# Side-chain swaps in an antibody against an Hpt domain

The antibody covered a mostly helical surface of an Hpt domain-containing protein from a Pseudobdellovibrionaceae bacterium, where leucines and a tyrosine lay among polar and charged side chains. Nothing was measured in the laboratory: every structure and outcome was computed.

Target: MSGIDIPEEMKAKYIERRKQDYVACLDALNKNDFETFLRIGHQLKGNAASFGYDDLGLIAAELENAARAQNLSQIKSLLSKFENFLKNK

Starting antibody variable domains: VH: QVQLQQSGAELMKPGASVKISCKATGYTTKVSFSEWVKQRPGHGLEWIGEILTFAGVTHYNEKFKGKATFTADKSSNTAYMQLSSLTSEDSAVYYCARAMDIDDDSMYYWGQGTSVTVSS VL: DIKMTQSPSSMYASLGERVTITCKASQDIQQSLNWFQQKPGKSPKTLIYRTSNLGDGVPSRFSGSGSGQDYSLTISSLEYEDMGIYYCLQDFQYPLTFGSGTKLEIK

Predicted structure:
């Protein structure tokens, strides 16, 4: 199913789940939990394009890479981009 | 543009506590950490720790655990650092800094510094 | 903790000279390296972020490079206003750590 064919209700539901992922990322910063960033980055890299969110997919791919590298400054920067993505939804 | 305004200089007695503020004005994201830095003459710059103003997430340099305590007021976008049990070694200029988005990356913006002097 | 070894600790240079300051990290910091300038009596100012990105309003005579453990800041043609102390900072992992600083003076 391409992002063009997905009903708006399903896109809205997808976004609400991503807001929950963002909250989980804030908690992971508090716990210094790189595994959470890795899991979320991997999952969103795999599914964001299907909902028409190629920009989120790029952020997620970079977040997965930064988490694998345990690169703190990159993770913080990518979470700011994730926040900005969600503000526009 | 982002600006960081710190509270004024403090003259303190040994054993007292002091609380320094750092207010950010201009646009900030919720994931913008306030960094705290100590500068003594001849000792360069030393990272004390950080706080995420909007969520209260903190990380401390082990050297400053028990000495420094971070708090924040998200409604005023202000971070605070309290220094306890002051000694002459706490006499320094204290800076806050925040990493803010610029283009597709982020860079640190610095406050003007707060001088703390602990008299004998 | 990641130790940042900054060199030289101080130097004199002439106007128009090319100046290079280095920082060596005790481990790979994946270009998570920042350069700050502190002029006398002032707070630090960001010159370079993430190894090579020029800070807002910073003159193009400043540049940064490096990878892995080895990083440098270059001033292509020294100007009088460049006098001050230069610091590097790694923000790759906690605790964040600074180099010991380089005092740059004009002779």
């Amino acid at each position: 199913m391409s992002g063009i064919d997905i009903p708006e209700e399903m896109k809205a539901k997808y976004i609400e789940r991503r807001k929950q992922d963002y909250v989980a990322c804030l908690d992971a910063l508090n716990k210094n939990d790189f595994e959470t960033f890795l899991r979320i980055g991997h999952q969103l890299k795999g599914n964001a394009a299907s909902f028409g969110y190629d920009d989120l997919g790029l952020i997620a791919a970079e977040l997965e890479n930064a988490a694998r590298a345990q690169n703190l400054s990159q993770i913080k920067s990518l979470l700011s981009k994730f926040e900005n993505f969600l503000k526009n939804k | 543009q982002v600006q960081l305004q710190q509270s004024g200089a403090e003259l303190m007695k040994p054993g007292a506590s002091v609380k320094i503020s750092c207010k950010a004005t201009g646009y900030t994201t919720k994931v913008s950490f306030s960094e705290w830095v100590k500068q003594r003459p001849g000792h360069g710059l030393e990272w004390i720790g950080e706080i995420l103003t909007f969520a209260g997430v903190t990380h401390y340099n082990e050297k400053f655990k028990g000495k420094a305590t971070f708090t924040a007021d998200k409604s005023s976008n202000t971070a605070y650092m309290q220094l306890s049990s002051l000694t002459s070694e706490d006499s320094a200029v204290y800076y806050c800094a925040r990493a803010m988005d610029i283009d597709d990356d982020s860079m640190y913006y610095w406050g003007q510094g707060t001088s703390v002097t602990v008299s004998s | 903790d990641i130790k940042m070894t900054q060199s030289p600790s101080s130097m004199y240079a002439s106007l128009g000279e090319r100046v290079t300051i280095t920082c060596k990290a005790s481990q790979d910091i994946q270009q998570s390296l920042n350069w700050f300038q502190q002029k006398p009596g002032k707070s630090p100012k960001t010159l370079i972020y993430r190894t090579s990105n020029l800070g807002d309003g910073v003159p193009s005579r400043f540049s940064g490079s490096g990878s892995g453990q080895d990083y440098s800041l270059t001033i292509s043609s020294l100007e009088y206003e460049d006098m001050g102390i230069y610091y590097c900072l790694q923000d790759f992992q906690y605790p964040l750590t600074f180099g010991s600083g380089t005092k740059l003076e004009i002779k």

Numbering is sequential along each chain. Antibody residues are marked heavy or light, and unmarked residues are the target's. Each mutant was built from, and compared with, the best design so far, called the working design.

## Light phenylalanine 92 to methionine and leucine 96 to proline

In CDR-L3, light Phe92 lay against Gln70 and Asn71 and formed a backbone hydrogen bond with Leu72; light Leu96 had no lasting target contact. Relative to the working design, the mutant was predicted to bind worse. Methionine lost only the Gln70 contact, so the proline may have contributed by constraining the loop.

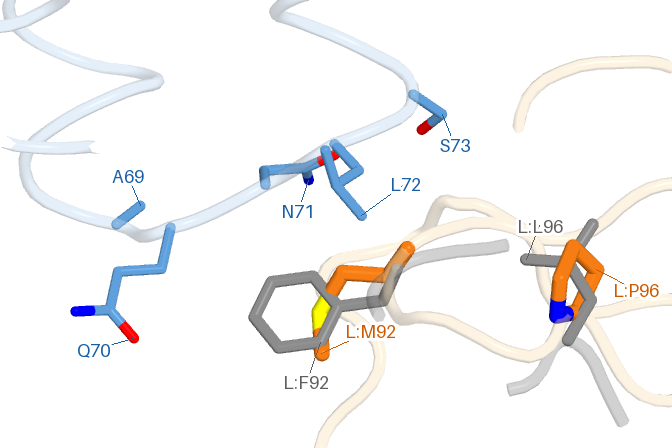
Light phenylalanine 92 to methionine and leucine 96 to proline near Gln70, Asn71 and Leu72, with old side chains gray, new ones orange and target residues blue. In every panel, a dashed line is a polar contact in that particular model; the text follows the consensus of the predictions, so the two can differ.

## Light phenylalanine 92 to leucine and tyrosine 94 to histidine

Light Phe92 was swapped again, with nearby light Tyr94, which rested on Leu72. The pair likely lost on predicted binding. Leucine gave up Gln70, while histidine still reached Leu72, though its smaller polar ring perhaps covered that hydrophobic residue less well.

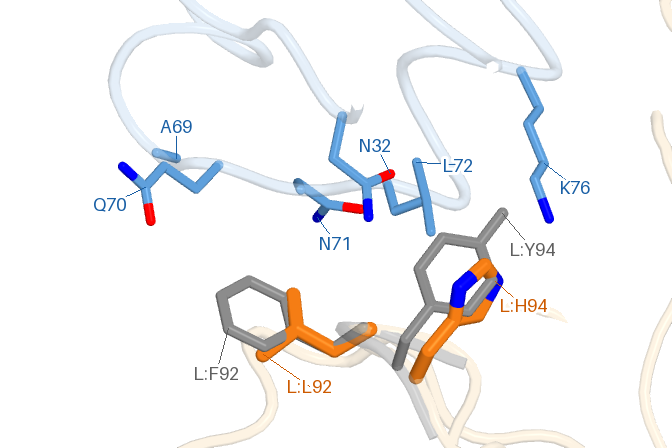
Light phenylalanine 92 to leucine and tyrosine 94 to histidine, beside Gln70, Asn71 and Leu72.

## Light arginine 50 to leucine and tyrosine 94 to leucine

Light Arg50, in CDR-L2, grazed Ser73, Gln74 and Ser77, and light Tyr94 covered Leu72. The computed result was a large setback. No reliable bound structure emerged, although leucine seemed a poor partner for the polar patch facing the arginine.

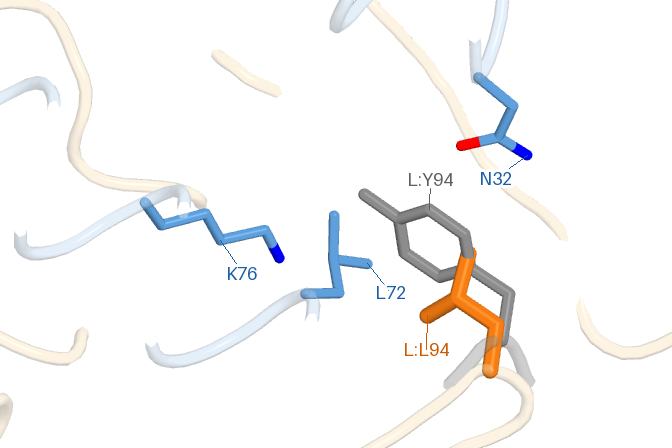
Light tyrosine 94 to leucine, with Asn32, Leu72 and Lys76.

## Heavy lysine 30 to glutamate and glutamate 35 to histidine, light serine 32 to glutamine

In CDR-H1, heavy Lys30 contacted Glu83 and heavy Glu35 skirted Lys76; in CDR-L1, light Ser32 hydrogen-bonded to Asn71 and Ser73. Predicted binding was far worse. The antibody could not be placed with confidence, possibly because the new glutamate repelled Glu83.

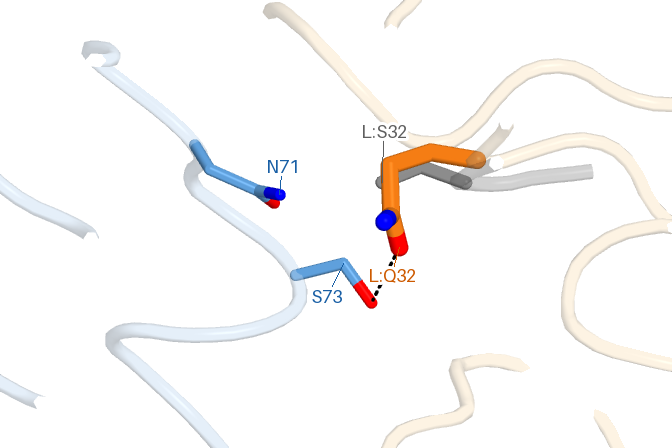
Light serine 32 to glutamine, beside Asn71 and Ser73.

## Heavy aspartate 101 to isoleucine and serine 106 to tyrosine

In CDR-H3, heavy Asp101 hydrogen-bonded to Ser80, and heavy Ser106 just reached Ser77. Against the working design, the mutant won on predicted binding and replaced it. Isoleucine lay across Ser77, Ser80 and Lys81, while tyrosine covered Lys76 and Ser77 and bonded to the Lys76 backbone. The extra buried surface apparently outweighed the lost hydrogen bonds to Ser80 and Glu83.

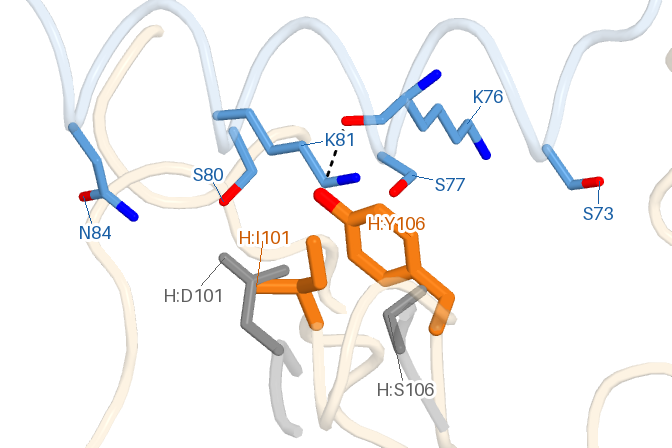
Heavy aspartate 101 to isoleucine and serine 106 to tyrosine, along Lys76, Ser77, Ser80 and Lys81.

## Heavy threonine 58 to isoleucine and tyrosine 106 to glutamine

Heavy Thr58, in CDR-H2, brushed Asn30, and heavy Tyr106 lay over Lys76 and Ser77. The prediction was a setback. Isoleucine added no contact, and glutamine bonded to Ser73 and Ser77 instead of Lys76. Losing the ring may have hurt, as may a new approach of heavy Asp104 to the like-charged Glu62.

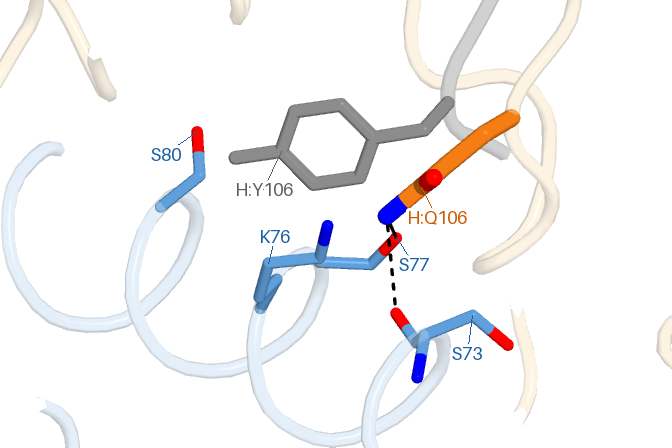
Heavy tyrosine 106 to glutamine, among Ser73, Lys76 and Ser77.

## Heavy glutamate 35 to asparagine, aspartate 104 to glutamate and aspartate 105 to histidine

Heavy Glu35 bordered Lys76. In CDR-H3, heavy Asp104 bonded to Ser77 and formed a salt bridge with Lys81, while heavy Asp105 grazed Ser77. The mutant was expected to bind far worse. The longer glutamate kept both bonds but neared Glu62, and Lys76 lost an acidic neighbor; either could have been costly.

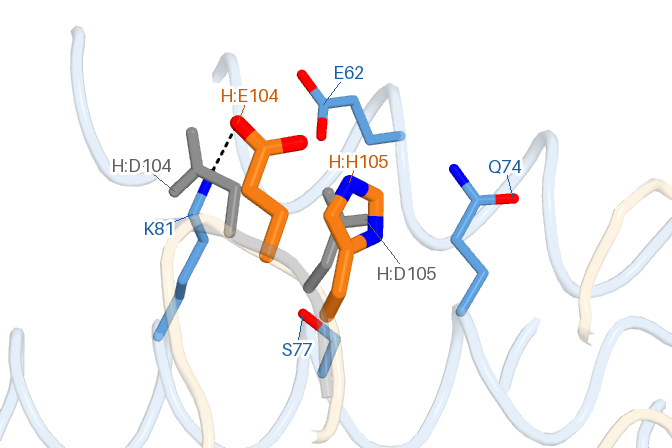
Heavy aspartate 104 to glutamate and aspartate 105 to histidine, near Glu62, Ser77 and Lys81.

## Light phenylalanine 92 to valine

Light Phe92 still touched Gln70, Asn71 and the Leu72 backbone. This single swap won on predicted binding and was kept. Valine retained Asn71 and the backbone bond, and light Gln30 settled against Asn71. The Gln70 contact was thus dispensable, and a compact, branched side chain perhaps suited the target's loop better.

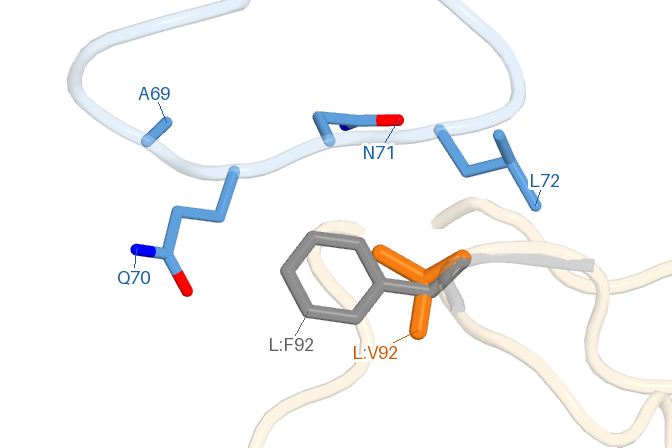
Light phenylalanine 92 to valine, beside Gln70, Asn71 and Leu72.

## Heavy glutamate 35 to lysine and tyrosine 106 to phenylalanine, light aspartate 91 to glutamate

Heavy Glu35 lay near Lys76, heavy Tyr106 rested on it, and light Asp91, in CDR-L3, skimmed Leu72 and Ser73. The computed outcome was a large setback. Phenylalanine stayed on Lys76 and light Glu91 formed a salt bridge with it, but repulsion between heavy Lys35 and Lys76 plausibly outweighed these contacts.

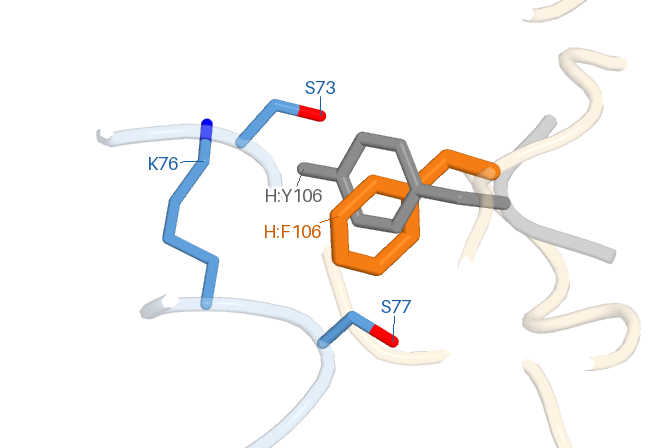
Heavy tyrosine 106 to phenylalanine, with Ser73, Lys76 and Ser77.

## Heavy valine 57 to isoleucine and aspartate 103 to glycine

Heavy Val57, in CDR-H2, touched Asn30; heavy Asp103, in CDR-H3, had no stable contact. The mutant was predicted to bind better and became the working design. Isoleucine also reached Leu26, and heavy Phe54 closed onto Tyr22 and Leu26. Better hydrophobic coverage was a plausible cause, though glycine may also have relaxed its loop.

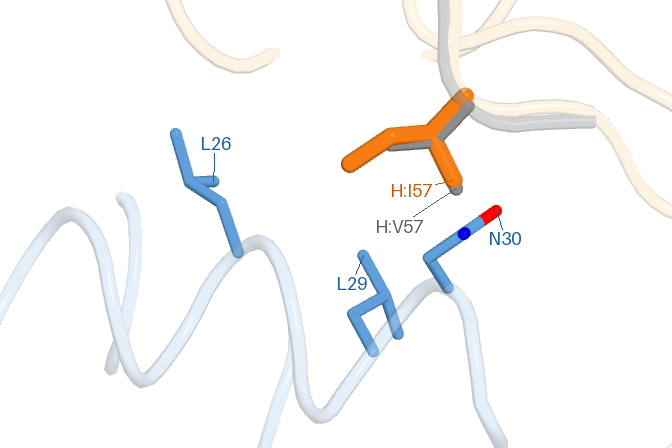
Heavy valine 57 to isoleucine, against Leu26, Leu29 and Asn30.

## Heavy phenylalanine 33 to leucine, isoleucine 57 to glutamate and isoleucine 101 to threonine

Heavy Phe33, in CDR-H1, spanned Leu29 and Lys76, heavy Ile57 covered Leu26 and Asn30, and heavy Ile101 covered Ser77 and Ser80. The mutant lost heavily on predicted binding. Leucine no longer reached Leu29, glutamate put a charge against Leu26, and threonine hardly met the helix, suggesting that too much nonpolar contact had gone.

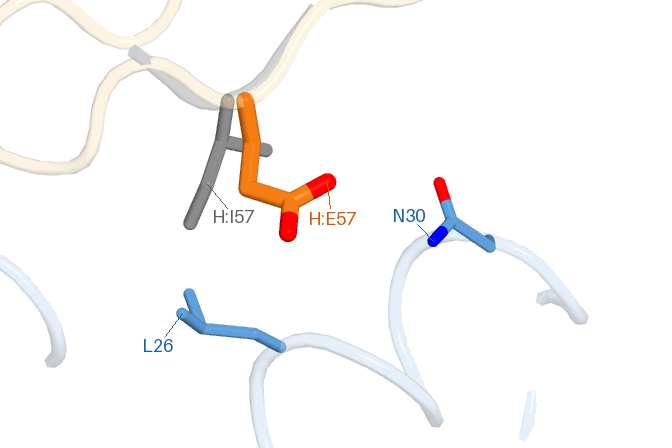
Heavy isoleucine 57 to glutamate near Leu26 and Asn30, with the old antibody laid onto the new pose.

## Heavy phenylalanine 33 to glutamine and glutamate 50 to aspartate

Both residues held Lys76: heavy Phe33 by packing, which extended to Leu29, and heavy Glu50, in CDR-H2, by a salt bridge. The prediction was a severe setback. No dependable complex was obtained, perhaps because glutamine lacked the ring and aspartate the reach.

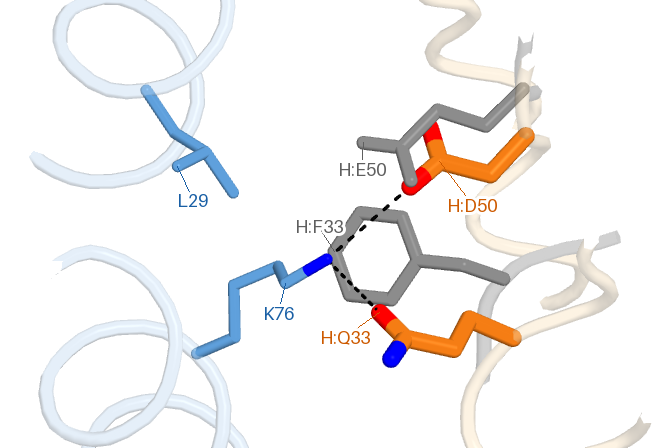
Heavy phenylalanine 33 to glutamine and glutamate 50 to aspartate, by Leu29 and Lys76.

## Heavy phenylalanine 33 to methionine and light tyrosine 94 to proline

These rings covered neighboring patches, heavy Phe33 on Leu29 and Lys76 and light Tyr94 on Leu72. Modelled binding was far worse. The antibody's placement was uncertain, but flexible methionine and small proline presumably could not replace two flat surfaces.

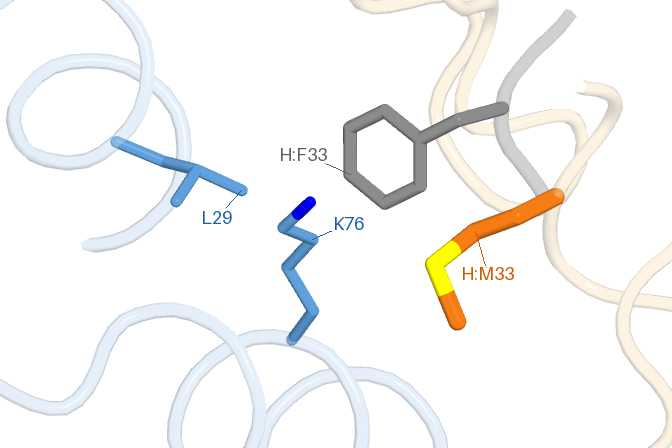
Heavy phenylalanine 33 to methionine, by Leu29 and Lys76.

## Heavy valine 31 to lysine

Heavy Val31, in CDR-H1, sat against Ser80 and Glu83. This swap alone lost badly on predicted binding. Lysine only grazed Ser80 and Asn84, while heavy Lys30 lost its salt bridge with Glu83 and heavy Phe33 left Leu29. The long, charged side chain probably did not fit and displaced its neighbors.

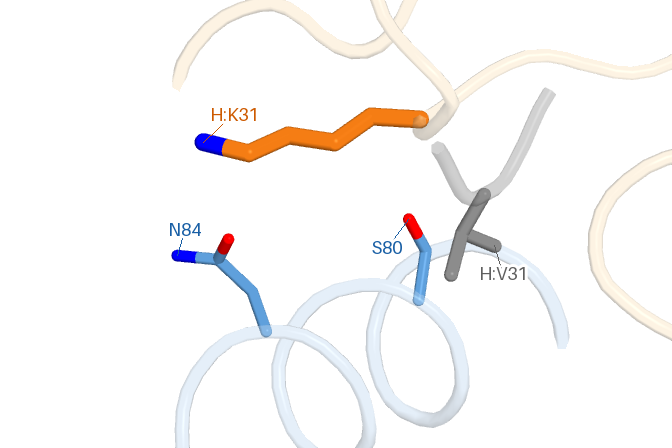
Heavy valine 31 to lysine near Ser80 and Asn84, with the old antibody laid onto the new pose.

## Heavy serine 34 to threonine, alanine 99 to leucine and isoleucine 102 to glutamate

Heavy Ser34, in CDR-H1, and heavy Ala99 and Ile102, in CDR-H3, all lacked lasting target contacts. The computed result was an improvement, and all three swaps were carried forward. The new residues touched little, but heavy Ile101 gained Lys76 and a backbone bond to Ser80, and heavy Tyr106 shifted from Lys76 to Ser73. The benefit may have come from reshaping CDR-H3.

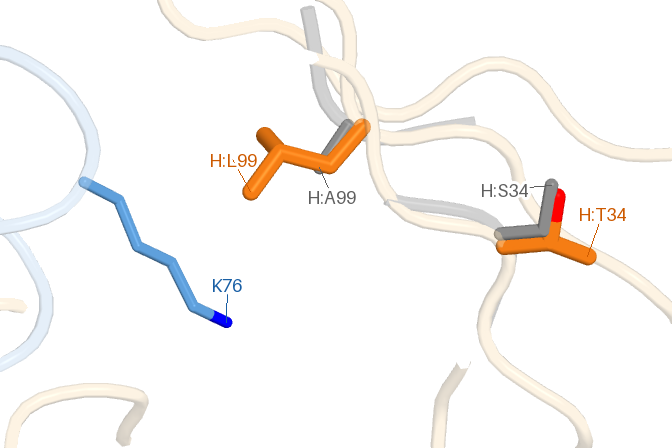
Heavy alanine 99 to leucine and serine 34 to threonine, with Lys76.

## Heavy lysine 30 to isoleucine and light valine 92 to serine

Heavy Lys30 formed a salt bridge with Glu83, and light Val92 touched Asn71 and the Leu72 backbone. The mutant was predicted to bind worse. Isoleucine touched Glu83 without pairing its charge, and serine kept only the backbone bond; either loss could explain the decline.

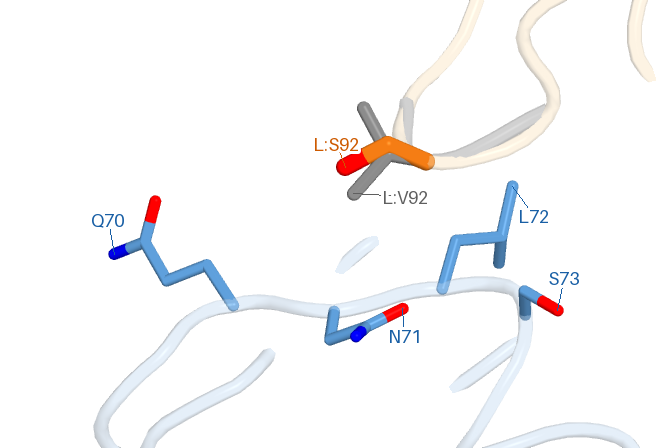
Light valine 92 to serine, beside Asn71 and Leu72.

## Heavy leucine 52 to phenylalanine and light arginine 50 to histidine

Heavy Leu52, in CDR-H2, skirted Leu26 and Leu29, and light Arg50 now hydrogen-bonded to Ser73 and Ser77. The mutant roughly tied on predicted binding and was not kept. Phenylalanine covered both leucines, but histidine lost the hydrogen bonds and heavy Phe54 left Tyr22 and Leu26, so gains and losses may have cancelled.

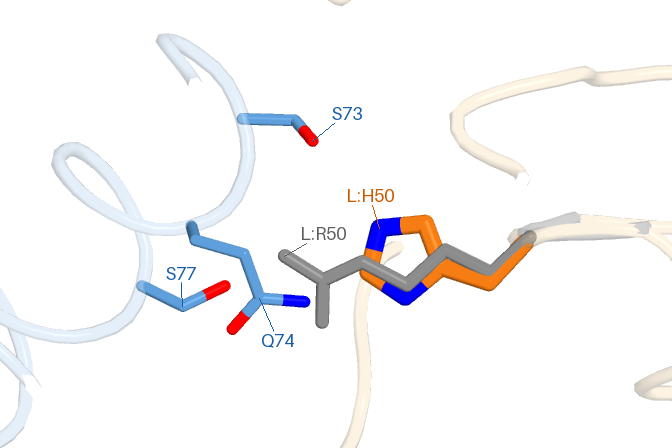
Light arginine 50 to histidine, facing Ser73, Gln74 and Ser77.

## What the target wanted from a binder

The best design carried heavy Thr34, Ile57, Leu99, Ile101, Glu102, Gly103 and Tyr106, with light Val92. Its interface was modelled with confidence, and it was predicted to bind far better than the start.

Final sequence: VH: QVQLQQSGAELMKPGASVKISCKATGYTTKVSFTEWVKQRPGHGLEWIGEILTFAGITHYNEKFKGKATFTADKSSNTAYMQLSSLTSEDSAVYYCARLMIEGDDYMYYWGQGTSVTVSS VL: DIKMTQSPSSMYASLGERVTITCKASQDIQQSLNWFQQKPGKSPKTLIYRTSNLGDGVPSRFSGSGSGQDYSLTISSLEYEDMGIYYCLQDVQYPLTFGSGTKLEIK

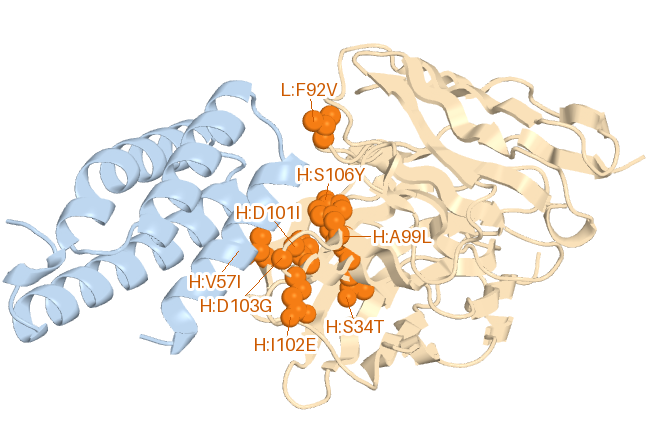
The final complex, with the target pale blue, the antibody pale orange and side chains that differ from the start as orange spheres.

The predictions favored nonpolar cover for Tyr22, Leu26 and Leu29, supplied by heavy Phe54, Ile57 and Phe33, and for Leu72, supplied by light Tyr94. Along the helix from Ser73 to Glu83, they favored heavy Tyr106, Ile101 and a compact Val31. Salt bridges joined heavy Glu50 to Lys76 and heavy Lys30 to Glu83. Light Gln30 and Arg50 hydrogen-bonded to the polar residues around Asn71 and Ser73, and a small branched residue at light 92 suited the loop beside its backbone bond with Leu72.

The predictions disfavored lysine at heavy 31 and, less certainly because those swaps came in groups, like charges near Lys76, Glu83 or Glu62, replacement of heavy Glu35, and loss of the aromatic side chains at heavy 33 and light 94.